An antibody Fv against an asparagus Myb-like protein

The target, a Myb-like domain-containing protein from Asparagus officinalis, offers a largely helical site where charged and polar side chains lie among alanines and isoleucines. A binder must displace water from this mixed surface and compensate the polar groups it buries. All structures and outcomes here are computed from models of the interface, not measured.

Target sequence: MVGSENRKRSSNQCKKRWESLLSDYKKITIWEASNSASAYGPYSSLKPGRRRKLHLPYSFDQQVFCSLDVVIKAQEARIASSATDID

Starting Fv: VH: QVQLVQSGAEVRKPGASVKVSCKASGDLFIYALNSWVRQAPGQGLEWMGGIVTIFDITNYAQAFQGRVTITANESTSTAYMELSSLRSEDTAIYYCARISVASGSLAYWGAGTLVTVSS VL: DIQMTQSPSTLSASIGDRVTITCRASEGISNNLAWYQQKPGKAPKLLIYKASNLLSGAPSRFSGSGSGTDFTLTISSLQPDDFATYYCQQRYSAPWTFGGGTKLEIK

This is the structural model for those sequences.
Amino acid sequence: MVGSENRKRSSNQCKKRWESLLSDYKKITIWEASNSASAYGPYSSLKPGRRRKLHLPYSFDQQVFCSLDVVIKAQEARIASSATDID
Amino acid sequence: QVQLVQSGAEVRKPGASVKVSCKASGDLFIYALNSWVRQAPGQGLEWMGGIVTIFDITNYAQAFQGRVTITANESTSTAYMELSSLRSEDTAIYYCARISVASGSLAYWGAGTLVTVSS
Amino acid sequence: DIQMTQSPSTLSASIGDRVTITCRASEGISNNLAWYQQKPGKAPKLLIYKASNLLSGAPSRFSGSGSGTDFTLTISSLQPDDFATYYCQQRYSAPWTFGGGTKLEIK
Repeated sequence: MVGSENRKRSSNQCKKRWESLLSDYKKITIWEASNSASAYGPYSSLKPGRRRKLHLPYSFDQQVFCSLDVVIKAQEARIASSATDID
Repeated sequence: QVQLVQSGAEVRKPGASVKVSCKASGDLFIYALNSWVRQAPGQGLEWMGGIVTIFDITNYAQAFQGRVTITANESTSTAYMELSSLRSEDTAIYYCARISVASGSLAYWGAGTLVTVSS
Repeated sequence: DIQMTQSPSTLSASIGDRVTITCRASEGISNNLAWYQQKPGKAPKLLIYKASNLLSGAPSRFSGSGSGTDFTLTISSLQPDDFATYYCQQRYSAPWTFGGGTKLEIK
């Protein structure tokens, strides 16, 4: 199928990439917070083969991770503030 | 808003088993790491064990190894703790708790489930 | 297993006092320490994580410090709402053990 060179990505494709990125971020942060990281080392020290066996992302750009981490932790801080109203 | 809703109080005889549930509600980013913490009357907090559902990993404190089974159903957002061979010393409030991404610590707690073991 | 030793076990103090509670780990845990506050009949509440980070919404009079094996929780000016039991917990290595607790009582 021959199309225009100016074809743009759909909003659905961008949403799928964002959701995949968040899913991978979630797996890494759970790994770091679990005792699995204390046994096998932090995500950054794992070779790709071991990452796959542990169901972790093959790779994750560190600057993207740090940017997401700031946003997600700010969001969670607001949620945790609401949770303090549990009686 | 996050809530951890635990099953109701239980009374058991020595030698029996008890299974306590903990259902997470709300739109939580990560809640795969569940911990169970108990507190006997007038005593401190005791970490019993936990599960990391996405890695299918469980860990138990030595004091409970062989008597405690912690499981989770990710599709229902529910964790379970089963304690067997109950003794009167197991009378306690049993809390479920989960980590938050921001803190890496137990930021979300259930209200607790009283388990009473009496003859 | 990493043992967490809290001291004192009970502390009597007056409103306005500066209060310090200590927690010592049996081996190095870097900054992987949390502090919880618990009032009678209620679940614990996370107060401080990673030794020194105050949870959003917690009163600014609370602070944490320390690294390695020795950690402190400080209340700069004690308020009526602060009378509770405080627990440290290490998050370095499973089992994620708690300290024995410090009950803070009104003098």

Numbering is sequential along each chain, not by an antibody scheme. Each variant is compared with the baseline, the best design so far. The first baseline is the starting Fv, which has no reliably modelled binding position.

The first variant carries light-chain S93T in CDR-L3, where the serine has no assignable contacts. The replacement is predicted to be neutral and is not kept. The added methyl group leaves the placement just as uncertain.

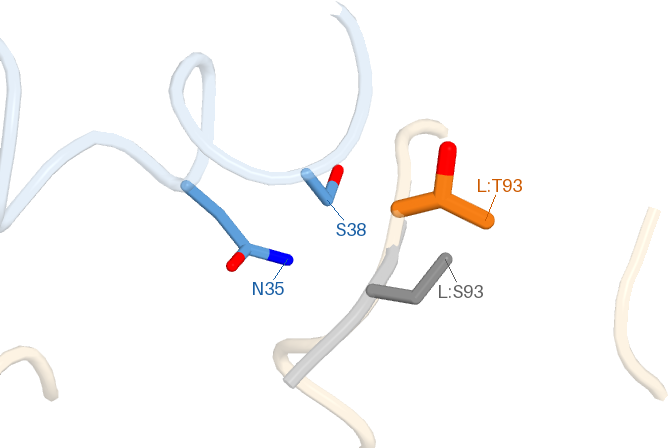
Light-chain S93T near target N35 and S38, with the old side chain gray, the new one orange and target residues blue. Each close-up shows one of several predicted models, with close polar atoms joined by dashes; the text follows the consensus of the predictions, so the two can differ.

Heavy-chain A102K puts a long, positive side chain in CDR-H3, replacing an alanine with no known partner. The modelled interaction gets weaker. Neither design docks convincingly, so contacts cannot say why.

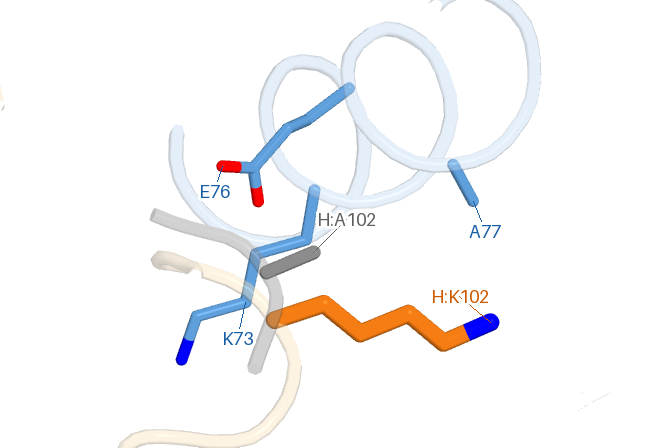
Heavy-chain A102K with target K73, E76 and A77.

Heavy-chain A102P changes the same alanine, alongside heavy-chain A32V in CDR-H1, another position without defined contacts. The pair is predicted to be deleterious. Proline restricts the backbone and valine adds bulk, but the complex remains unresolved and neither can be singled out.

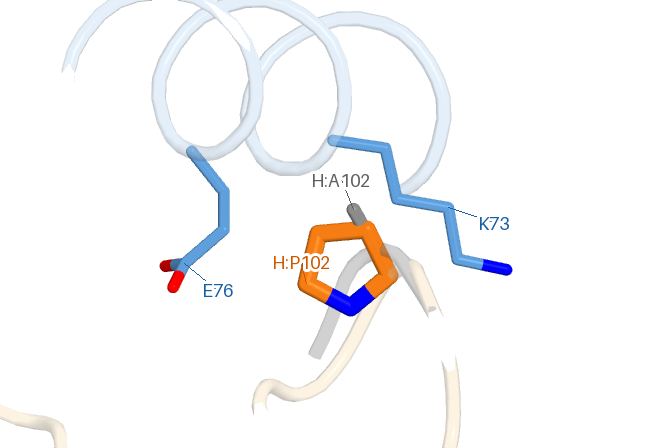
Heavy-chain A102P with target K73 and E76.

Heavy-chain S100D makes a CDR-H3 serine, also without an established partner, acidic. This variant is expected to be a weaker binder. The charge may be unwelcome, though no dependable pose is available to show it.

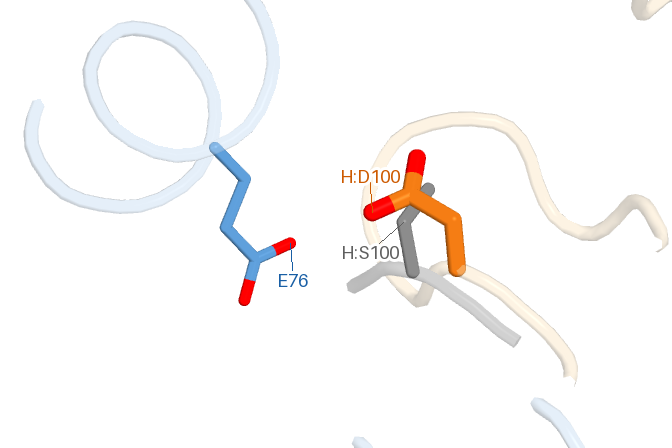
Heavy-chain S100D with target E76.

Heavy-chain L28I in CDR-H1 comes with light-chain W96D in CDR-L3; neither original residue can be placed against the target. The combination is predicted to be advantageous and becomes the baseline. A defined pose appears, with heavy-chain I28 grazing target K26 and I72 and light-chain D96 grazing target N35. A small polar residue may suit that asparagine better than tryptophan does, but this comparison cannot divide the credit.

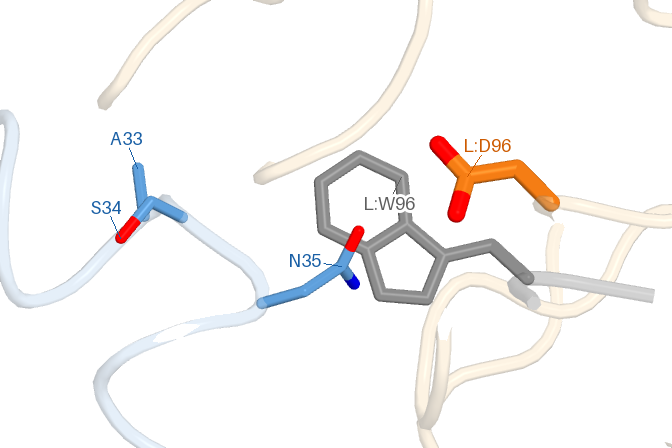
Light-chain W96D with target A33, S34 and N35.

In CDR-H2, heavy-chain V52T and I57M replace a valine that brushes target I30 and S34 and an isoleucine that brushes target S36. They are predicted to be tolerated, and the baseline stands. The threonine keeps the slight contacts and the methionine packs against target W31 and S36. Light-chain R91 loses a backbone hydrogen bond to target N35, perhaps offsetting the extra packing.

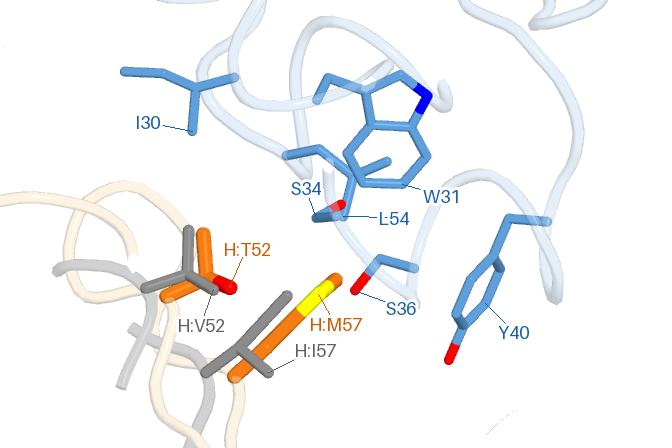
Heavy-chain I57M and V52T with target I30, W31, S34 and S36.

Heavy-chain D27S removes a CDR-H1 charge close to the similarly charged target E76, while heavy-chain I54V shortens a CDR-H2 side chain resting on target K27 and I30. The modelled interaction weakens, and the pose becomes uncertain. Lost packing may outweigh any relief of repulsion, although the replacements are not tested separately.

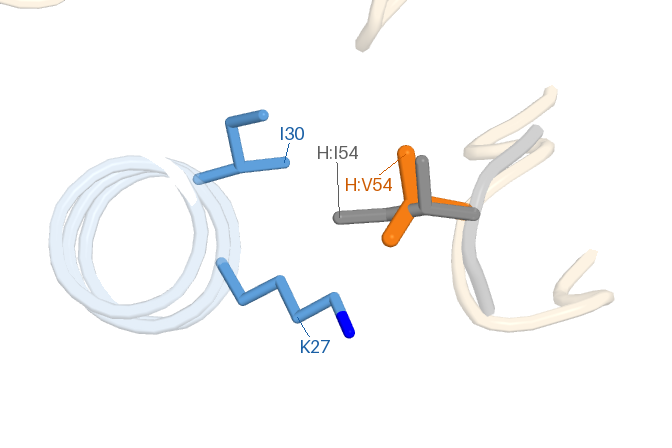
Heavy-chain I54V with target K27 and I30.

Light-chain R91I replaces a CDR-L3 arginine that hydrogen-bonds to the backbone of target A33 and, through its own backbone, to target N35. It is predicted to be severely damaging. No reliable placement survives, plausibly because the isoleucine side chain cannot donate the bond to A33.

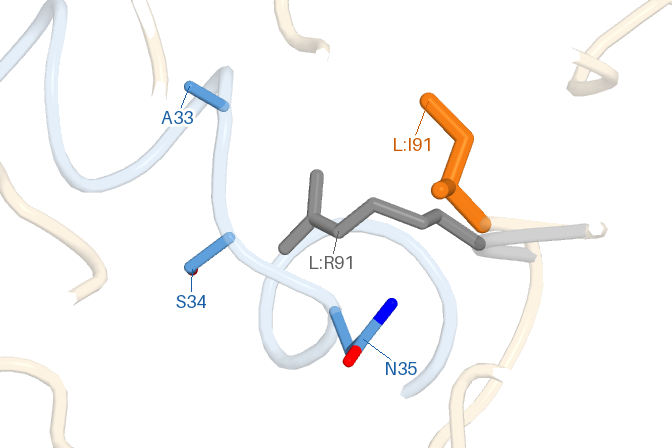
Light-chain R91I, laid onto the earlier design's pose, with target A33, S34 and N35.

Light-chain S93P and D96T alter two residues that lightly touch target N35. The result is expected to bind more weakly. The Fv no longer settles in a clear position, which could reflect either a reshaped loop or the missing carboxylate.

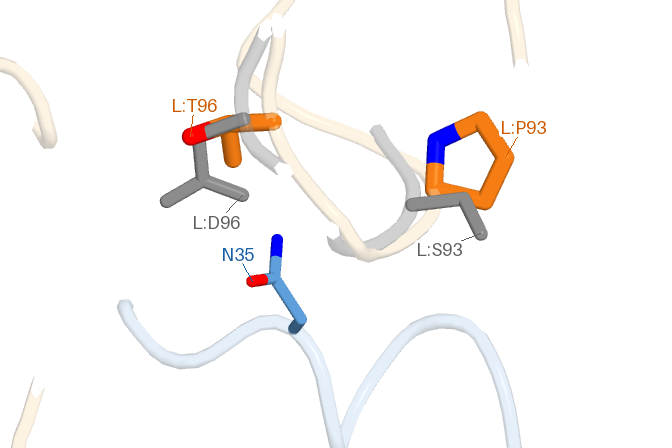
Light-chain D96T and S93P, laid onto the earlier design's pose, with target N35.

Heavy-chain L33Y exchanges a CDR-H1 leucine, packed against target I30 and S34, for a larger aromatic residue. The replacement is predicted to be deleterious. The docking becomes indefinite, suggesting that the space fits leucine better than a rigid ring with a hydroxyl.

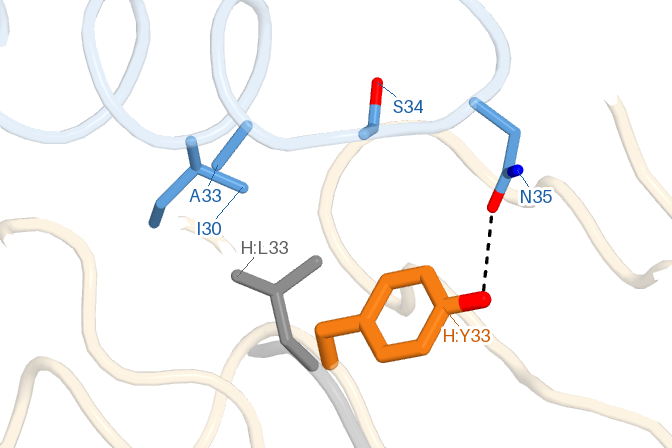
Heavy-chain L33Y with target I30, A33, S34 and N35.

Light-chain Y92P replaces a CDR-L3 tyrosine whose backbone hydrogen-bonds to target S38. The modelled interaction gets much stronger, and the proline is carried forward. It packs against S38 and makes a backbone hydrogen bond to target N35, while light-chain R91 gives up its own to that residue. Proline probably holds the loop in a shape that presents its carbonyl to the asparagine.

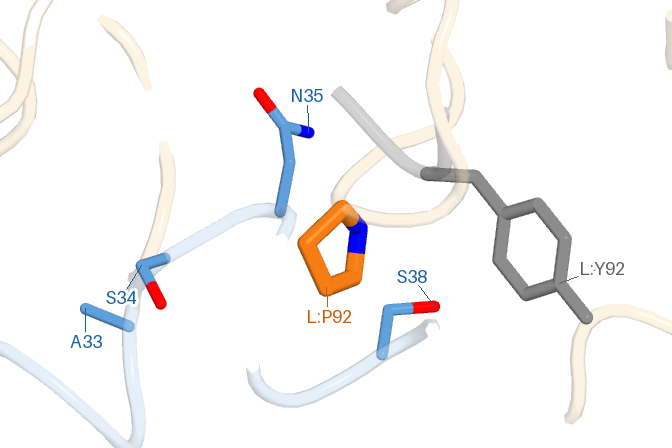
Light-chain Y92P with target A33, S34, N35 and S38.

Heavy-chain S103F enlarges a CDR-H3 serine that has no consistent contact with the target. It is predicted to be highly beneficial and joins the baseline. The ring lies on target A77 and A80, whose small side chains leave a nonpolar patch of helix accessible. Heavy-chain S100 gains a hydrogen bond to target E76, and heavy-chain Y108 gains one to the backbone of target A80, so the ring seems to seat the whole loop.

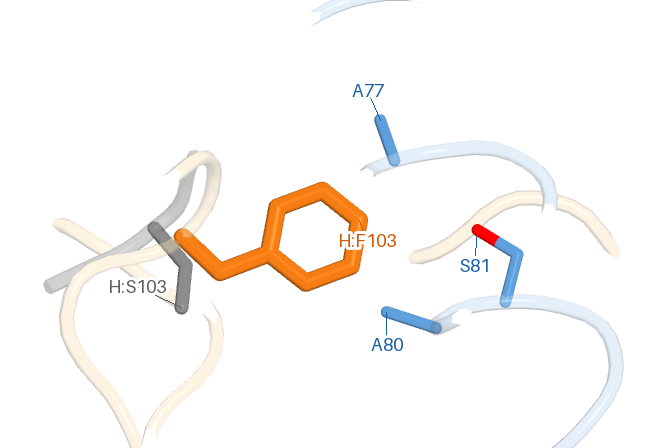
Heavy-chain S103F with target A77, A80 and S81.

Heavy-chain A107D changes a CDR-H3 alanine in slight contact with target A80, A83 and T84. A much weaker binder is expected. The aspartate only grazes A80. Heavy-chain V2, F29 and F55 lose their packing on target I79, I72 and K27, respectively, although heavy-chain N59, V101 and A102 gain contacts. A charge without a partner on this mostly nonpolar face probably shifts the Fv.

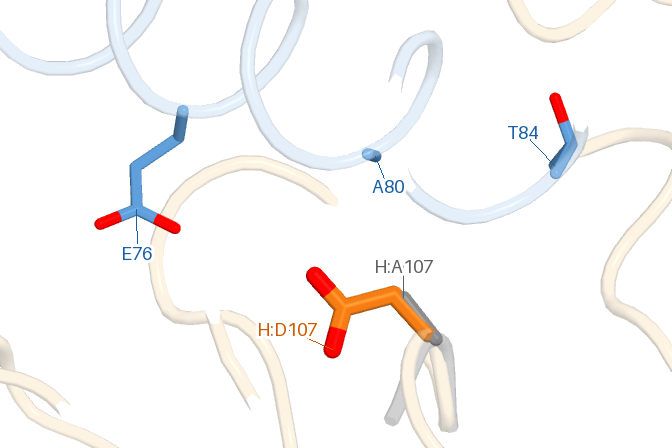
Heavy-chain A107D with target E76, A80 and T84.

Heavy-chain F103S and light-chain D96W restore two starting residues, replacing the ring on target A77 and A80 and an aspartate that now hydrogen-bonds to target N35. Together they are predicted to be very damaging, and the defined pose disappears. An earlier baseline, differing from this variant only in having light-chain D96, did hold a pose, so the aspartate appears to matter in its own right.

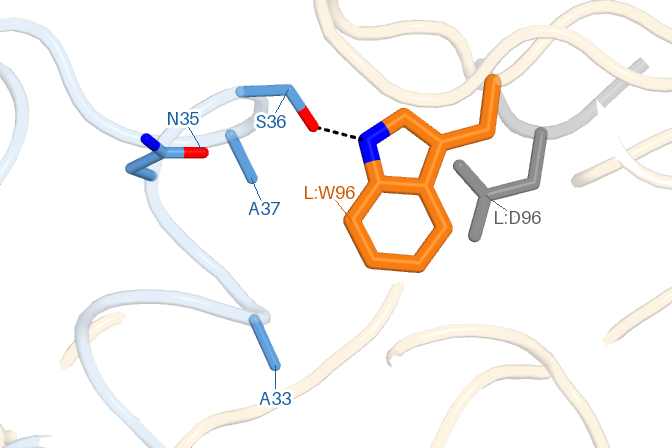
Light-chain D96W with target A33, N35, S36 and A37.

Heavy-chain Y108G removes a CDR-H3 tyrosine that packs on target I79, A80 and A83 and hydrogen-bonds to target E76 and the A80 backbone. With it, light-chain D96E lengthens the partner of target N35. The modelled interaction is weaker. Glutamate keeps the bond to N35 and heavy-chain F29 gains packing on E76, but glycine makes no lasting contact, so the missing tyrosine is the likelier cause.

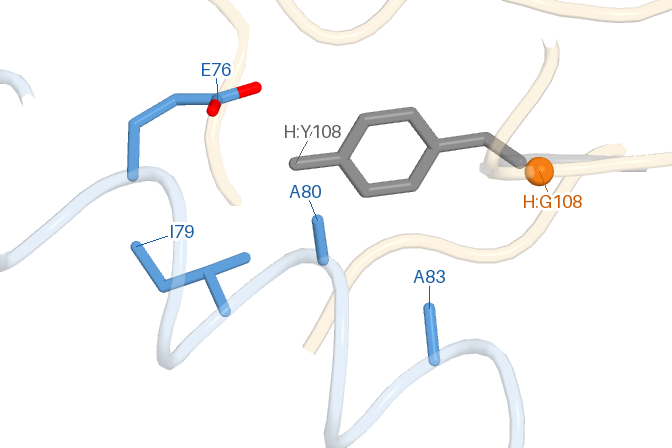
Heavy-chain Y108G with target E76, I79, A80 and A83.

Heavy-chain F29N replaces a CDR-H1 ring lying on target K26 and I72, and light-chain A94Q replaces a CDR-L3 alanine against target N35. This pair is predicted to be deleterious. The glutamine still packs on N35, but the new asparagine finds no steady partner. Heavy-chain V2 and Y108 also leave target I79, and heavy-chain V101 leaves target T29. Losing the ring may loosen this edge, though its effect is not isolated.

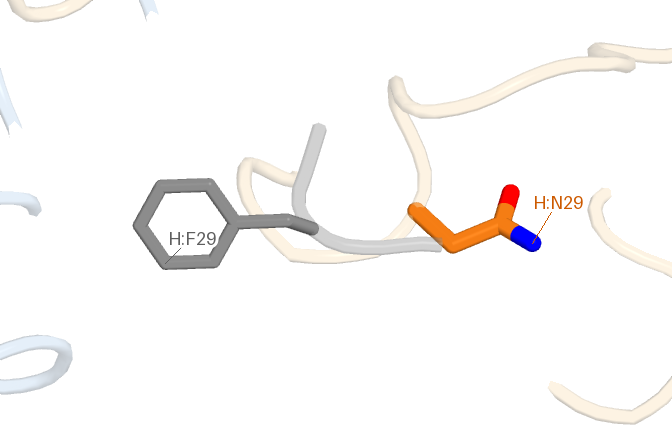
Heavy-chain F29N, with the old binder laid onto the new pose and no target residue close enough to be drawn.

The best design overall carries heavy-chain L28I and S103F and light-chain Y92P and W96D. It has a confidently modelled interface and is expected to be a far stronger binder than the starting Fv.

Final Fv: VH: QVQLVQSGAEVRKPGASVKVSCKASGDIFIYALNSWVRQAPGQGLEWMGGIVTIFDITNYAQAFQGRVTITANESTSTAYMELSSLRSEDTAIYYCARISVAFGSLAYWGAGTLVTVSS VL: DIQMTQSPSTLSASIGDRVTITCRASEGISNNLAWYQQKPGKAPKLLIYKASNLLSGAPSRFSGSGSGTDFTLTISSLQPDDFATYYCQQRPSAPDTFGGGTKLEIK

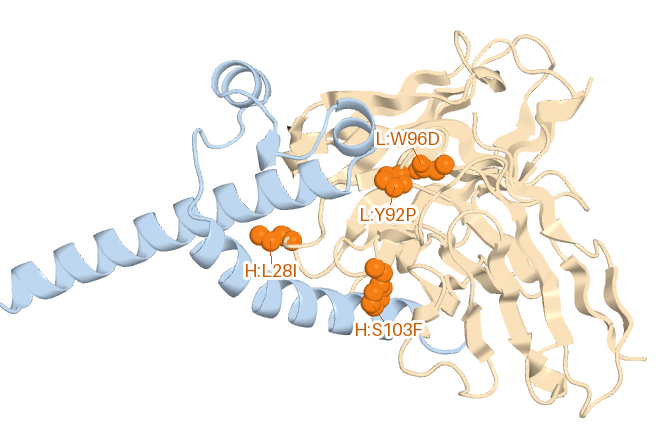
The whole final complex, with the target pale blue, the binder pale orange and side chains that differ from the start as orange spheres.

The predictions favor nonpolar cover for the target's helices, with hydrogen bonds at a few polar points. Along target E76 to A83, that means aromatic rings at heavy-chain 103 and 108, a hydroxyl at heavy-chain 100 facing E76, and small uncharged residues at heavy-chain 102 and 107. Around target K26, K27, I30 and W31, the favored design packs heavy-chain F29, L33, I54 and F55. At target A33 to S38, it uses light-chain R91 as a hydrogen-bond donor, P92 for loop shape and a carboxylate at light-chain 96 to meet N35.

The same predictions argue against aspartate at heavy-chain 100 or 107, lysine at heavy-chain 102, tyrosine at heavy-chain 33 and isoleucine at light-chain 91. Less firmly, because the evidence comes from paired replacements, they disfavor tryptophan at light-chain 96 and trimming the side chains at heavy-chain 29, 54 and 108.